# Swapping residues in a nanobody against a WXG100 family target

Target, a WXG100 family type VII secretion target from Streptomyces (possibly one domain of it): MAGDGMKGADTSQLRTLSKTFGHQHTNLHELITALNNATKTSPSYWKGPRADRFRDDWEELRPTLSKFVDSLERARKETNSAAEANDQING

Starting binder, a nanobody, numbered straight along the chain: QVQLQESGGGLVQAGGSLRLSCAASGNTSGILATGWYRQAPGKEREFVASIDVLDLTKYADSVKGRFTISRDNAKNTVYLQMNSLKPEDTAVYYCAVDRIVNRDTGETADYWGQGTQVTVSS

Structure prediction before any mutation:
């Protein structure tokens, strides 16, 4: 009844999802760090309208990427907490 | 492990300026954001400013326009430039980082410096 929706299989799926979010959170962090560093140094050797457009696009994208990193971290924590709550109920 | 060392605190008259530094050493990989927090006697620790890995900054409303956070990646150091200081800014200022500690799980941990005293006299 109230606890049945959080069975052992559901708990295992929640832990797997949490690990996916965590792993991809780390990958995203590494990706955006590398791209930000490379983009910040590029004006010294990559010039012209196409380069300027990419750098402008990057500037616009940065806040969204920051929010996405935060969302993956929160999702990792929330799914882990849901799995932990299941263990305490079904235990 | 990462260690944080704050410096630059001191006594200054109202209207004056100080620059705080937070130097990071040890394992500085995986730092998501560096922030400044402050705690006045008898009050809860409060957020002041932060800078993330994309150089996006956030400020508490009480310091906007007066304080500026910046980062020098070559020195692994984050600065807080504090201008137009007021007696209400008197506090111990702490530097903190949020860092990924497990690459496979994405688990994070917070690391804190020991704090530096800022005193603003009227």
């Amino acid at each position: 009844m109230a606890g049945d929706g959080m069975k052992g299989a559901d708990t295992s799926q929640l832990r797997t999802l949490s690990k996916t979010f965590g792993h991809q959170h780390t990958n995203l962090h590494e990706l955006i760090t590398a791209l930000n560093n490379a983009t910040k140094t590029s004006p010294s050797y990559w010039k012209g309208p196409r380069a300027d457009r990419f750098r402008d696009d990057w500037e616009e994208l940065r806040p969204t990427l920051s929010k996405f990193v935060d969302s993956l971290e929160r999702a990792r924590k929330e799914t882990n907490s849901a799995a932990e709550a299941n263990d305490q109920i079904n235990g | 492990q990462v260690q944080l060392q704050e410096s630059g605190g001191g006594l200054v008259q109202a209207g004056g300026s100080l620059r705080l530094s937070c130097a990071a050493s040890g394992n500085t990989s995986g730092i998501l954001a560096t922030g400044w927090y402050r705690q006045a006697p008898g009050k809860e620790r409060e957020f002041v400013a932060s800078i993330d890995v994309l150089d996006l900054t956030k400020y508490a409303d009480s310091v906007k326009g007066r304080f500026t956070i910046s980062r020098d990646n070559a020195k692994n150091t984050v600065y807080l430039q504090m201008n137009s200081l007021k007696p209400e800014d008197t506090a111990v200022y702490y530097c903190a980082v949020d860092r990924i500690v497990n690459r496979d799980t994405g688990e994070t941990a917070d690391y804190w410096g020991q704090g530096t005293q800022v005193t603003v006299s009227s």

No binder here has been made or tested: the structures are computed, and the binding effects are predictions too.

## I31->L + L56->F

What happens when the starting design takes I31->L in CDR1 together with L56->F in CDR2?

Result: the pair is predicted to impair binding, so neither swap is kept. In the starting design, I31 only grazes the target's H29, while L56 lies against the target's R62 and P63. The model cannot place the new candidate with confidence, so its contacts are unknown. The larger phenylalanine ring may fit poorly where leucine sat, but the two swaps are not separated.

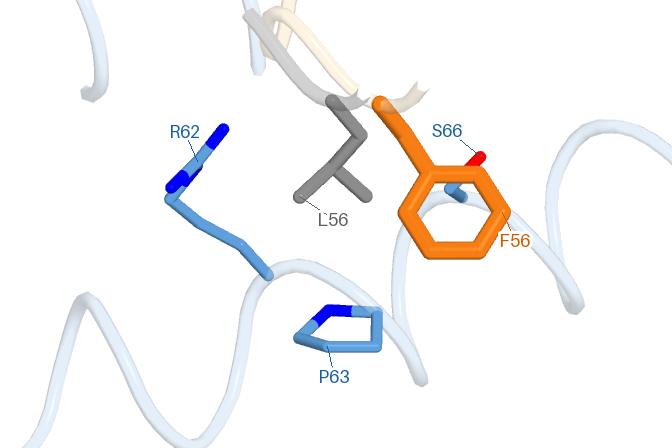
Close-up of L56->F near the target's R62, P63 and S66, with the old side chain gray, the new one orange and the target blue. The close-ups each come from a single predicted structure, whose polar contacts are dashed; the discussion ignores those that don't recur across predictions.

## D98->R

D98 sits in CDR3 and has no lasting contact with the target. What does D98->R do?

Result: this candidate outperforms the starting design in silico, and R98 is carried forward. The new arginine forms a salt bridge with the target's E73, where the aspartate had no partner. The likely reason is charge: a positive side chain suits an acidic neighbor.

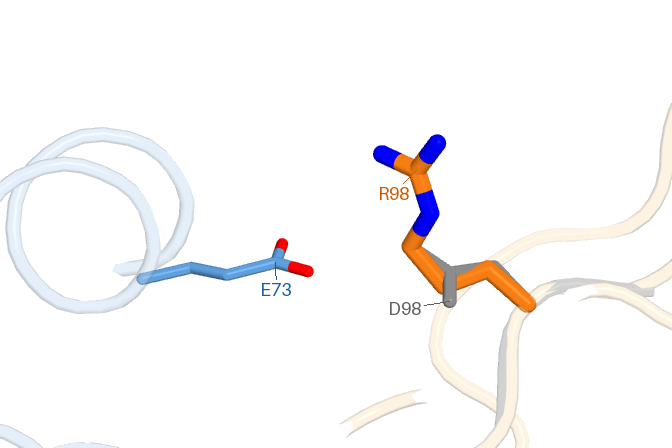
Close-up of D98->R beside the target's E73.

## L54->H

L54 is in the middle of CDR2. Can histidine take its place?

Result: no, the swap is predicted to impair binding by a wide margin, and L54 stays. Leucine rests against the target's I32, N36, R62, L65 and S66, and its backbone hydrogen-bonds to R62. With histidine the model finds no pose it trusts. Histidine is more polar than leucine, which probably suits the greasy I32 and L65 less well.

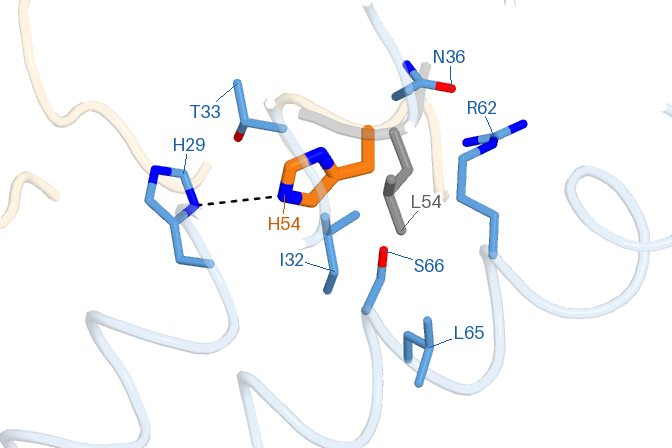
Close-up of L54->H among the target's H29, I32, T33, N36, R62, L65 and S66.

## N102->D

N102 is in CDR3. Does a negative charge there, through N102->D, matter?

Result: hardly. The candidate is predicted to bind about as well as the best design so far, which stays unchanged. Both asparagine and aspartate make only slight contact with the target's T26. With so little touching at this position, a small effect is unsurprising.

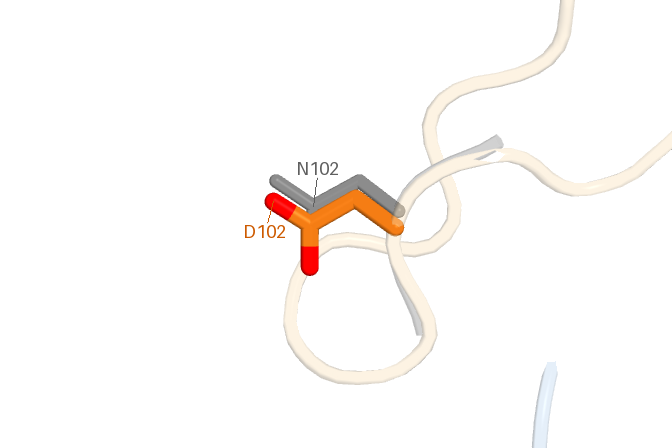
Close-up of N102->D, with no target residue near enough to be drawn.

## R103->D + E107->W

Both residues are in CDR3. What follows from reversing the charge at 103 while placing a large aromatic at 107?

Result: predicted binding is about the same, and neither swap is adopted. R103 has a salt bridge with the target's E30; D103 puts a like charge near it instead, though the contact and backbone hydrogen bond with T26 remain. Meanwhile W107 lies against the target's R76, which E107 only brushed. Gain and loss may offset each other, but the pair cannot show that.

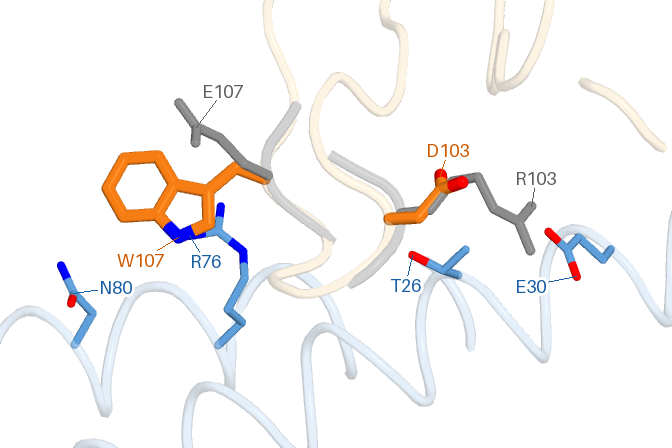
Close-up of R103->D and E107->W near the target's T26, E30, R76 and N80.

## G30->R + D52->H

G30 belongs to CDR1 and D52 to CDR2. How does the best design so far respond to R30 and H52 together?

Result: with no clear change in predicted binding, and both swaps are left out. R30 settles against the target's H29, which glycine scarcely met. H52 loses the hydrogen bond D52 makes to S66, keeping only light contact with S66 and D70. The neighboring V53 shifts from I32 toward S66 and V69, and L56 leaves R62. New contacts may compensate for lost ones.

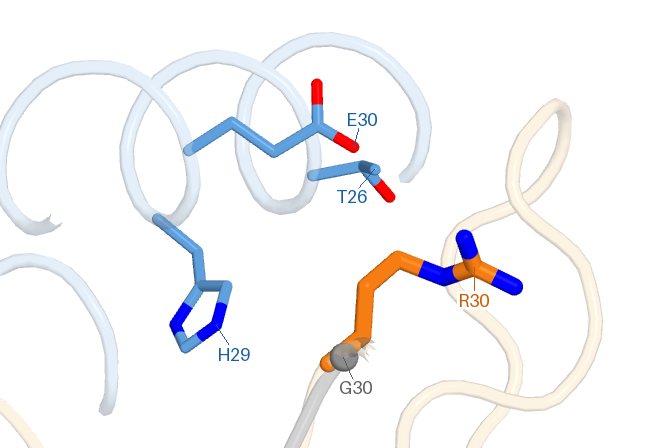
Close-up of G30->R near the target's T26, H29 and E30.

## D55->T + E107->D

What if D55 in CDR2 loses its charge, while E107 in CDR3 becomes the shorter aspartate?

Result: the candidate underperforms in silico, so D55 and E107 remain. D55 has a salt bridge with the target's K40 and a hydrogen bond to N36; T55 has neither, only a hydrogen bond to R62. D107 does gain a salt bridge with R76, but the binder's R98 now sits near the like-charged K77. Losing the negative partner for K40 is a plausible cause, though not an isolated one.

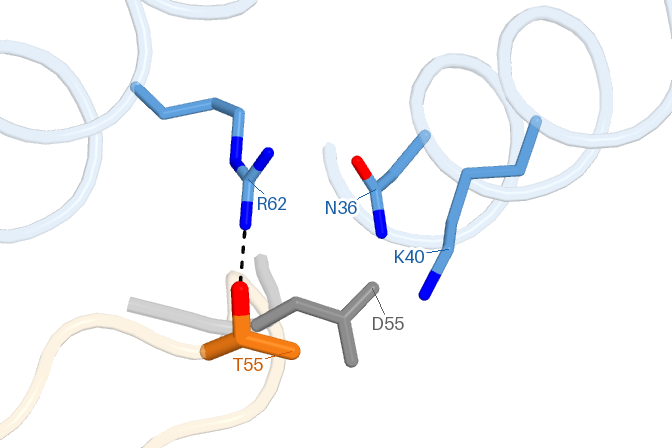
Close-up of D55->T near the target's N36, K40 and R62.

## L54->Q + L56->E

Here two CDR2 leucines become polar or charged. Does the loop tolerate that?

Result: it does not, at least in the model: binding is predicted to be far weaker, and both leucines stay. L54 touches I32, N36, R62, L65 and S66 on the target, and L56 touches R62 and P63. No trustworthy placement emerges for the variant. Giving up two greasy side chains at once probably costs contact with the greasy part of this surface, but the share of each is unknown.

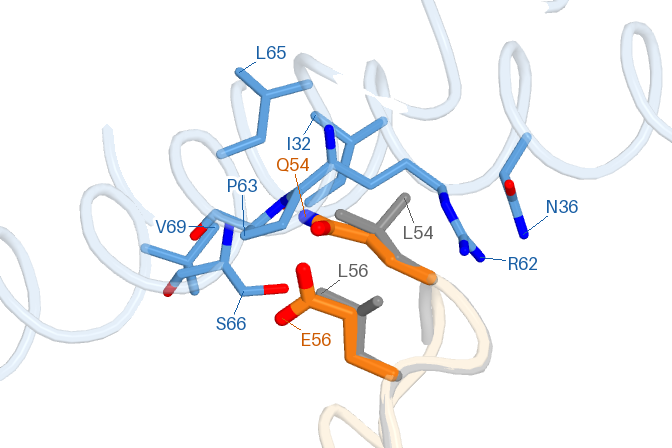
Close-up of L54->Q and L56->E, laid onto the earlier design's pose, near the target's I32, N36, R62, P63, L65, S66 and V69.

## N102->T

Would threonine at CDR3 position 102 behave differently from asparagine?

Result: not noticeably. Predicted binding is about level with the best design so far, and N102 stays. Threonine, like asparagine, makes only passing contact with the target's T26. As with N102->D, the side chain seems to have little to lose here.

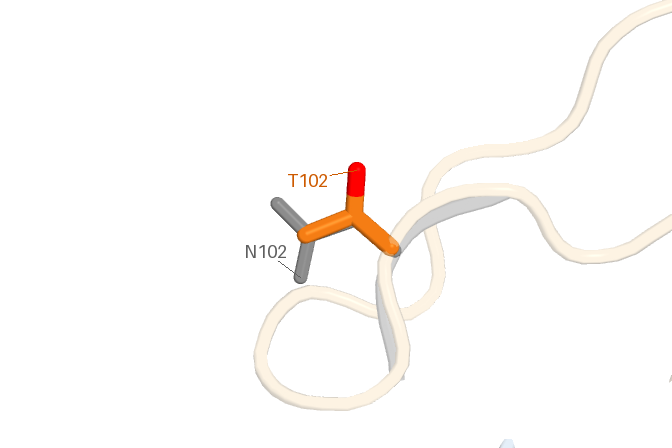
Close-up of N102->T, with no target residue near enough to be drawn.

## G30->K + L54->D

What does a lysine at CDR1 position 30 do alongside an aspartate at CDR2 position 54?

Result: this candidate is predicted to bind far worse, and neither swap goes forward. G30 hardly meets the target's H29, whereas L54 has broad contact with I32, N36, R62, L65 and S66. The model gives no reliable pose. A charged aspartate is a poor match for I32 and L65, so L54->D is the likelier culprit, though nothing here isolates it.

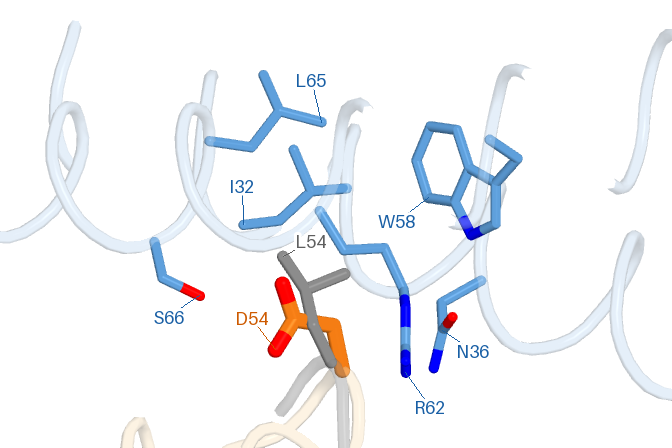
Close-up of L54->D, laid onto the earlier design's pose, near the target's I32, N36, W58, R62, L65 and S66.

## L54->I + D55->L

Isoleucine is as greasy as leucine. Can it stand in at 54 while D55 also becomes leucine?

Result: the pair underperforms by a wide margin in silico, and both original residues stay. L54 had its broad contact with I32, N36, R62, L65 and S66; D55 had its salt bridge with K40 and hydrogen bond to N36. The variant's pose is too uncertain to read. D55->L certainly removes the charge that pairs with K40, which may explain much of the loss, but L54->I could contribute.

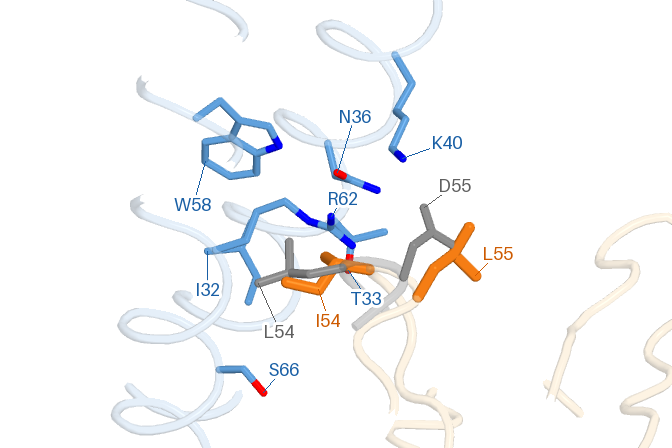
Close-up of L54->I and D55->L near the target's I32, T33, N36, K40, W58, R62 and S66.

## D52->E + D55->E

Both CDR2 swaps keep the negative charge and lengthen the side chain. Is charge alone enough?

Result: apparently not, since the pair is predicted to impair binding and both aspartates remain. E52 still hydrogen-bonds to the target's S66. E55 keeps the salt bridge with K40 and adds one with R62, but loses the hydrogen bond to N36, and V53 no longer touches I32. The extra length may disturb the loop; the contacts alone do not settle it.

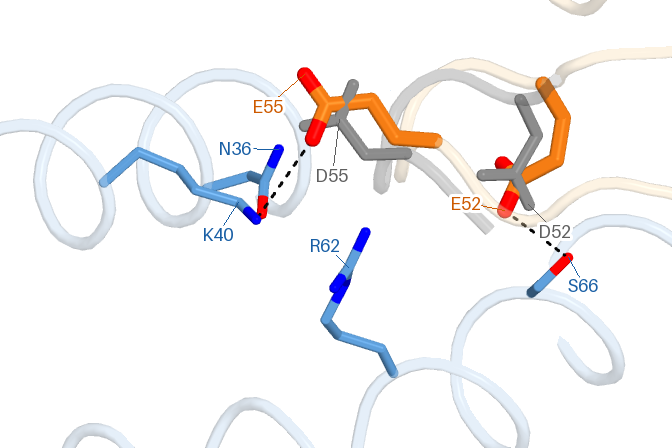
Close-up of D52->E and D55->E near the target's N36, K40, R62 and S66.

## R98->E + T108->S

This candidate turns the carried-forward R98 negative and trims T108, also in CDR3. What is the effect?

Result: binding is predicted to weaken, and R98 and T108 stay. E98 replaces a salt bridge with a like charge near the target's E73. S108 keeps the hydrogen bond to E73 but no longer rests against it. Repulsion at 98 fits the outcome, and agrees with the earlier D98->R result, though the smaller serine may add to it.

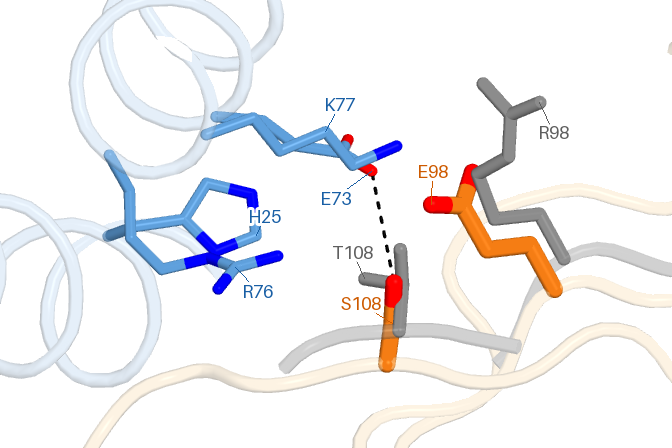
Close-up of R98->E and T108->S near the target's H25, E73, R76 and K77.

## L54->Y

Can a large aromatic side chain, tyrosine, replace L54 on its own?

Result: it is predicted to impair binding, though less severely than histidine did, so leucine stays. Y54 gains a hydrogen bond to the target's H29 and contact with V69, and keeps I32, S66 and the backbone hydrogen bond to R62. It gives up contact with N36, L65 and the R62 side, while V53 loses I32. Tyrosine's size probably prevents it from filling leucine's place.

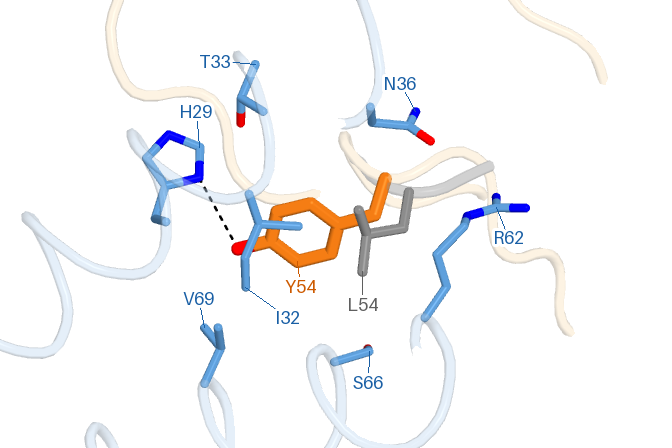
Close-up of L54->Y among the target's H29, I32, T33, N36, R62, S66 and V69.

## L32->E + G106->A

L32 is in CDR1 and G106 in CDR3. What happens when one gains a charge and the other a methyl group?

Result: the pair underperforms in silico and is not kept. E32 hydrogen-bonds to the target's H25 and still lies against H29. A106 meets G22 and H25 but loses the backbone hydrogen bond to R76. Nearby, R98 loses its salt bridge with E73 and T108 its hydrogen bond there. Those CDR3 losses plausibly outweigh the gains, but the responsible swap is unclear.

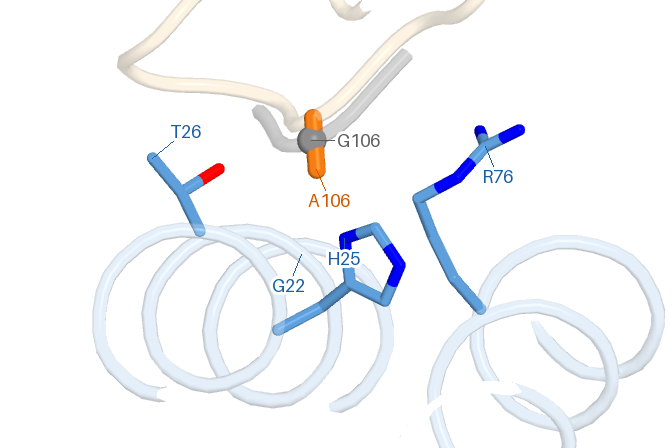
Close-up of G106->A near the target's G22, H25, T26 and R76.

## D52->S + L56->Y

In CDR2, how does a small, uncharged serine at 52 fare with a tyrosine at 56?

Result: very poorly in the predictions; binding is expected to drop sharply, and D52 and L56 stay. D52 hydrogen-bonds to the target's S66, and L56 lies against R62 and P63. The model offers no dependable pose for the pair. Tyrosine is bulkier and more polar than leucine, which may suit this spot badly, but D52->S could share the blame.

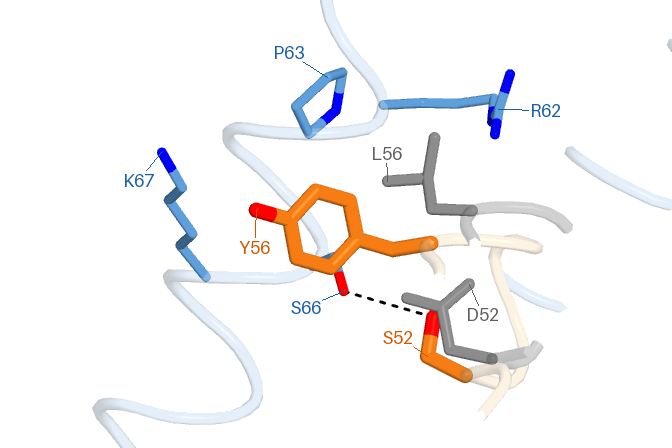
Close-up of D52->S and L56->Y near the target's R62, P63, S66 and K67.

## L54->Q + I100->N

Now a greasy residue in CDR2 and another in CDR3 both become polar amides. Does the interface hold?

Result: the candidate is predicted to bind far worse, and L54 and I100 are retained. I100 rests against the target's H25, T26 and H29, while L54 covers I32, N36, R62, L65 and S66. No pose for the variant can be relied on. Losing greasy surface in two loops is a reasonable explanation, without saying which loss matters more.

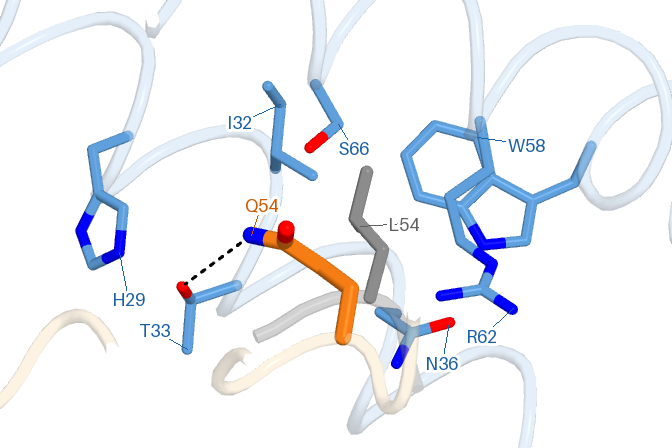
Close-up of L54->Q near the target's H29, I32, T33, N36, W58, R62 and S66.

## D52->N + T108->V

What if D52 in CDR2 loses its charge but stays polar, while T108 in CDR3 becomes greasy valine?

Result: the pair is predicted to improve binding, and both swaps are carried forward. N52 keeps the hydrogen bond to the target's S66. V108 gives up the hydrogen bond to E73 but still rests against it, and L56 loses contact with P63. Valine is close to threonine in size, which may be why that contact survives. The contacts do not explain the gain, nor show which swap brings it.

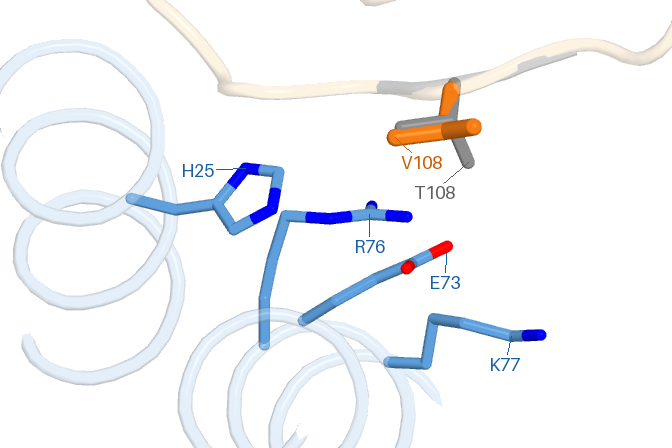
Close-up of T108->V near the target's H25, E73, R76 and K77.

## V53->F + A109->K

V53 is in CDR2 and A109 at the end of CDR3. What do a larger aromatic and a new positive charge bring?

Result: the candidate outperforms the best design so far in silico, and both swaps are kept. F53 touches the target's H29, I32 and V69; V53 touched H29, I32 and T33 and had a backbone hydrogen bond to N36, now lost. L56 regains P63, while L54 loses W58 and D55 its hydrogen bond to N36. K109, like A109, has no lasting contact. The broader ring at 53 probably helps, but K109 is not ruled out.

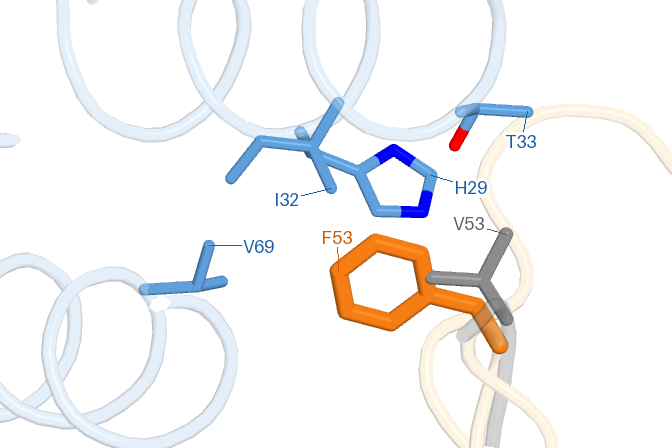
Close-up of V53->F near the target's H29, I32, T33 and V69.

## The design at the end

The last candidate is the overall best. It carries D98->R, D52->N, T108->V, V53->F and A109->K, and is predicted to bind far better than the starting design, with moderate confidence in its modelled interface.

Final design: QVQLQESGGGLVQAGGSLRLSCAASGNTSGILATGWYRQAPGKEREFVASINFLDLTKYADSVKGRFTISRDNAKNTVYLQMNSLKPEDTAVYYCAVRRIVNRDTGEVKDYWGQGTQVTVSS

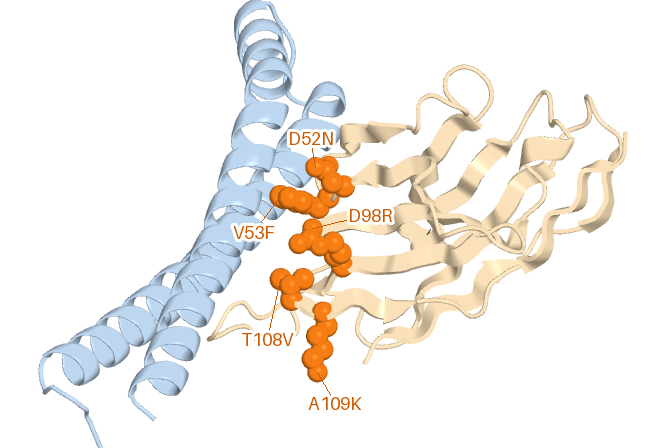
The whole final complex, target pale blue and binder pale orange, with the side chains that differ from the start as orange spheres.

## What this target wants from a binder

The predictions favor a greasy CDR2 center with charges placed around it. Position 54 is the most sensitive: histidine and tyrosine each fail alone, and glutamine, aspartate and isoleucine fail in pairs. Leucine is the side chain to keep. Leucine also looks best at 56, where phenylalanine, glutamate and tyrosine all lose, though never alone. At 53, phenylalanine against H29, I32 and V69 appears favorable, with A109->K as an unseparated partner.

Charge should answer charge. Arginine at 98, facing the target's E73, has the clearest support, because D98->R improves the prediction by itself. Aspartate at 55 suits K40: threonine and leucine lose there, and so does the longer glutamate, all in pairs. At 52, asparagine appears in a winning pair, while histidine is neutral in its own; the hydrogen bond to S66 may therefore be useful rather than essential.

In CDR3, keep I100 against H25, T26 and H29, and treat G106 with care; both were tested only in pairs. Valine at 108 is favored, again with a partner. Position 102 tolerates change, and the salt bridge from R103 to E30 may be dispensable, since its loss alongside E107->W leaves the prediction level.

Avoid polar or charged replacements at 54, a negative charge facing E73, and the loss of the negative charge facing K40.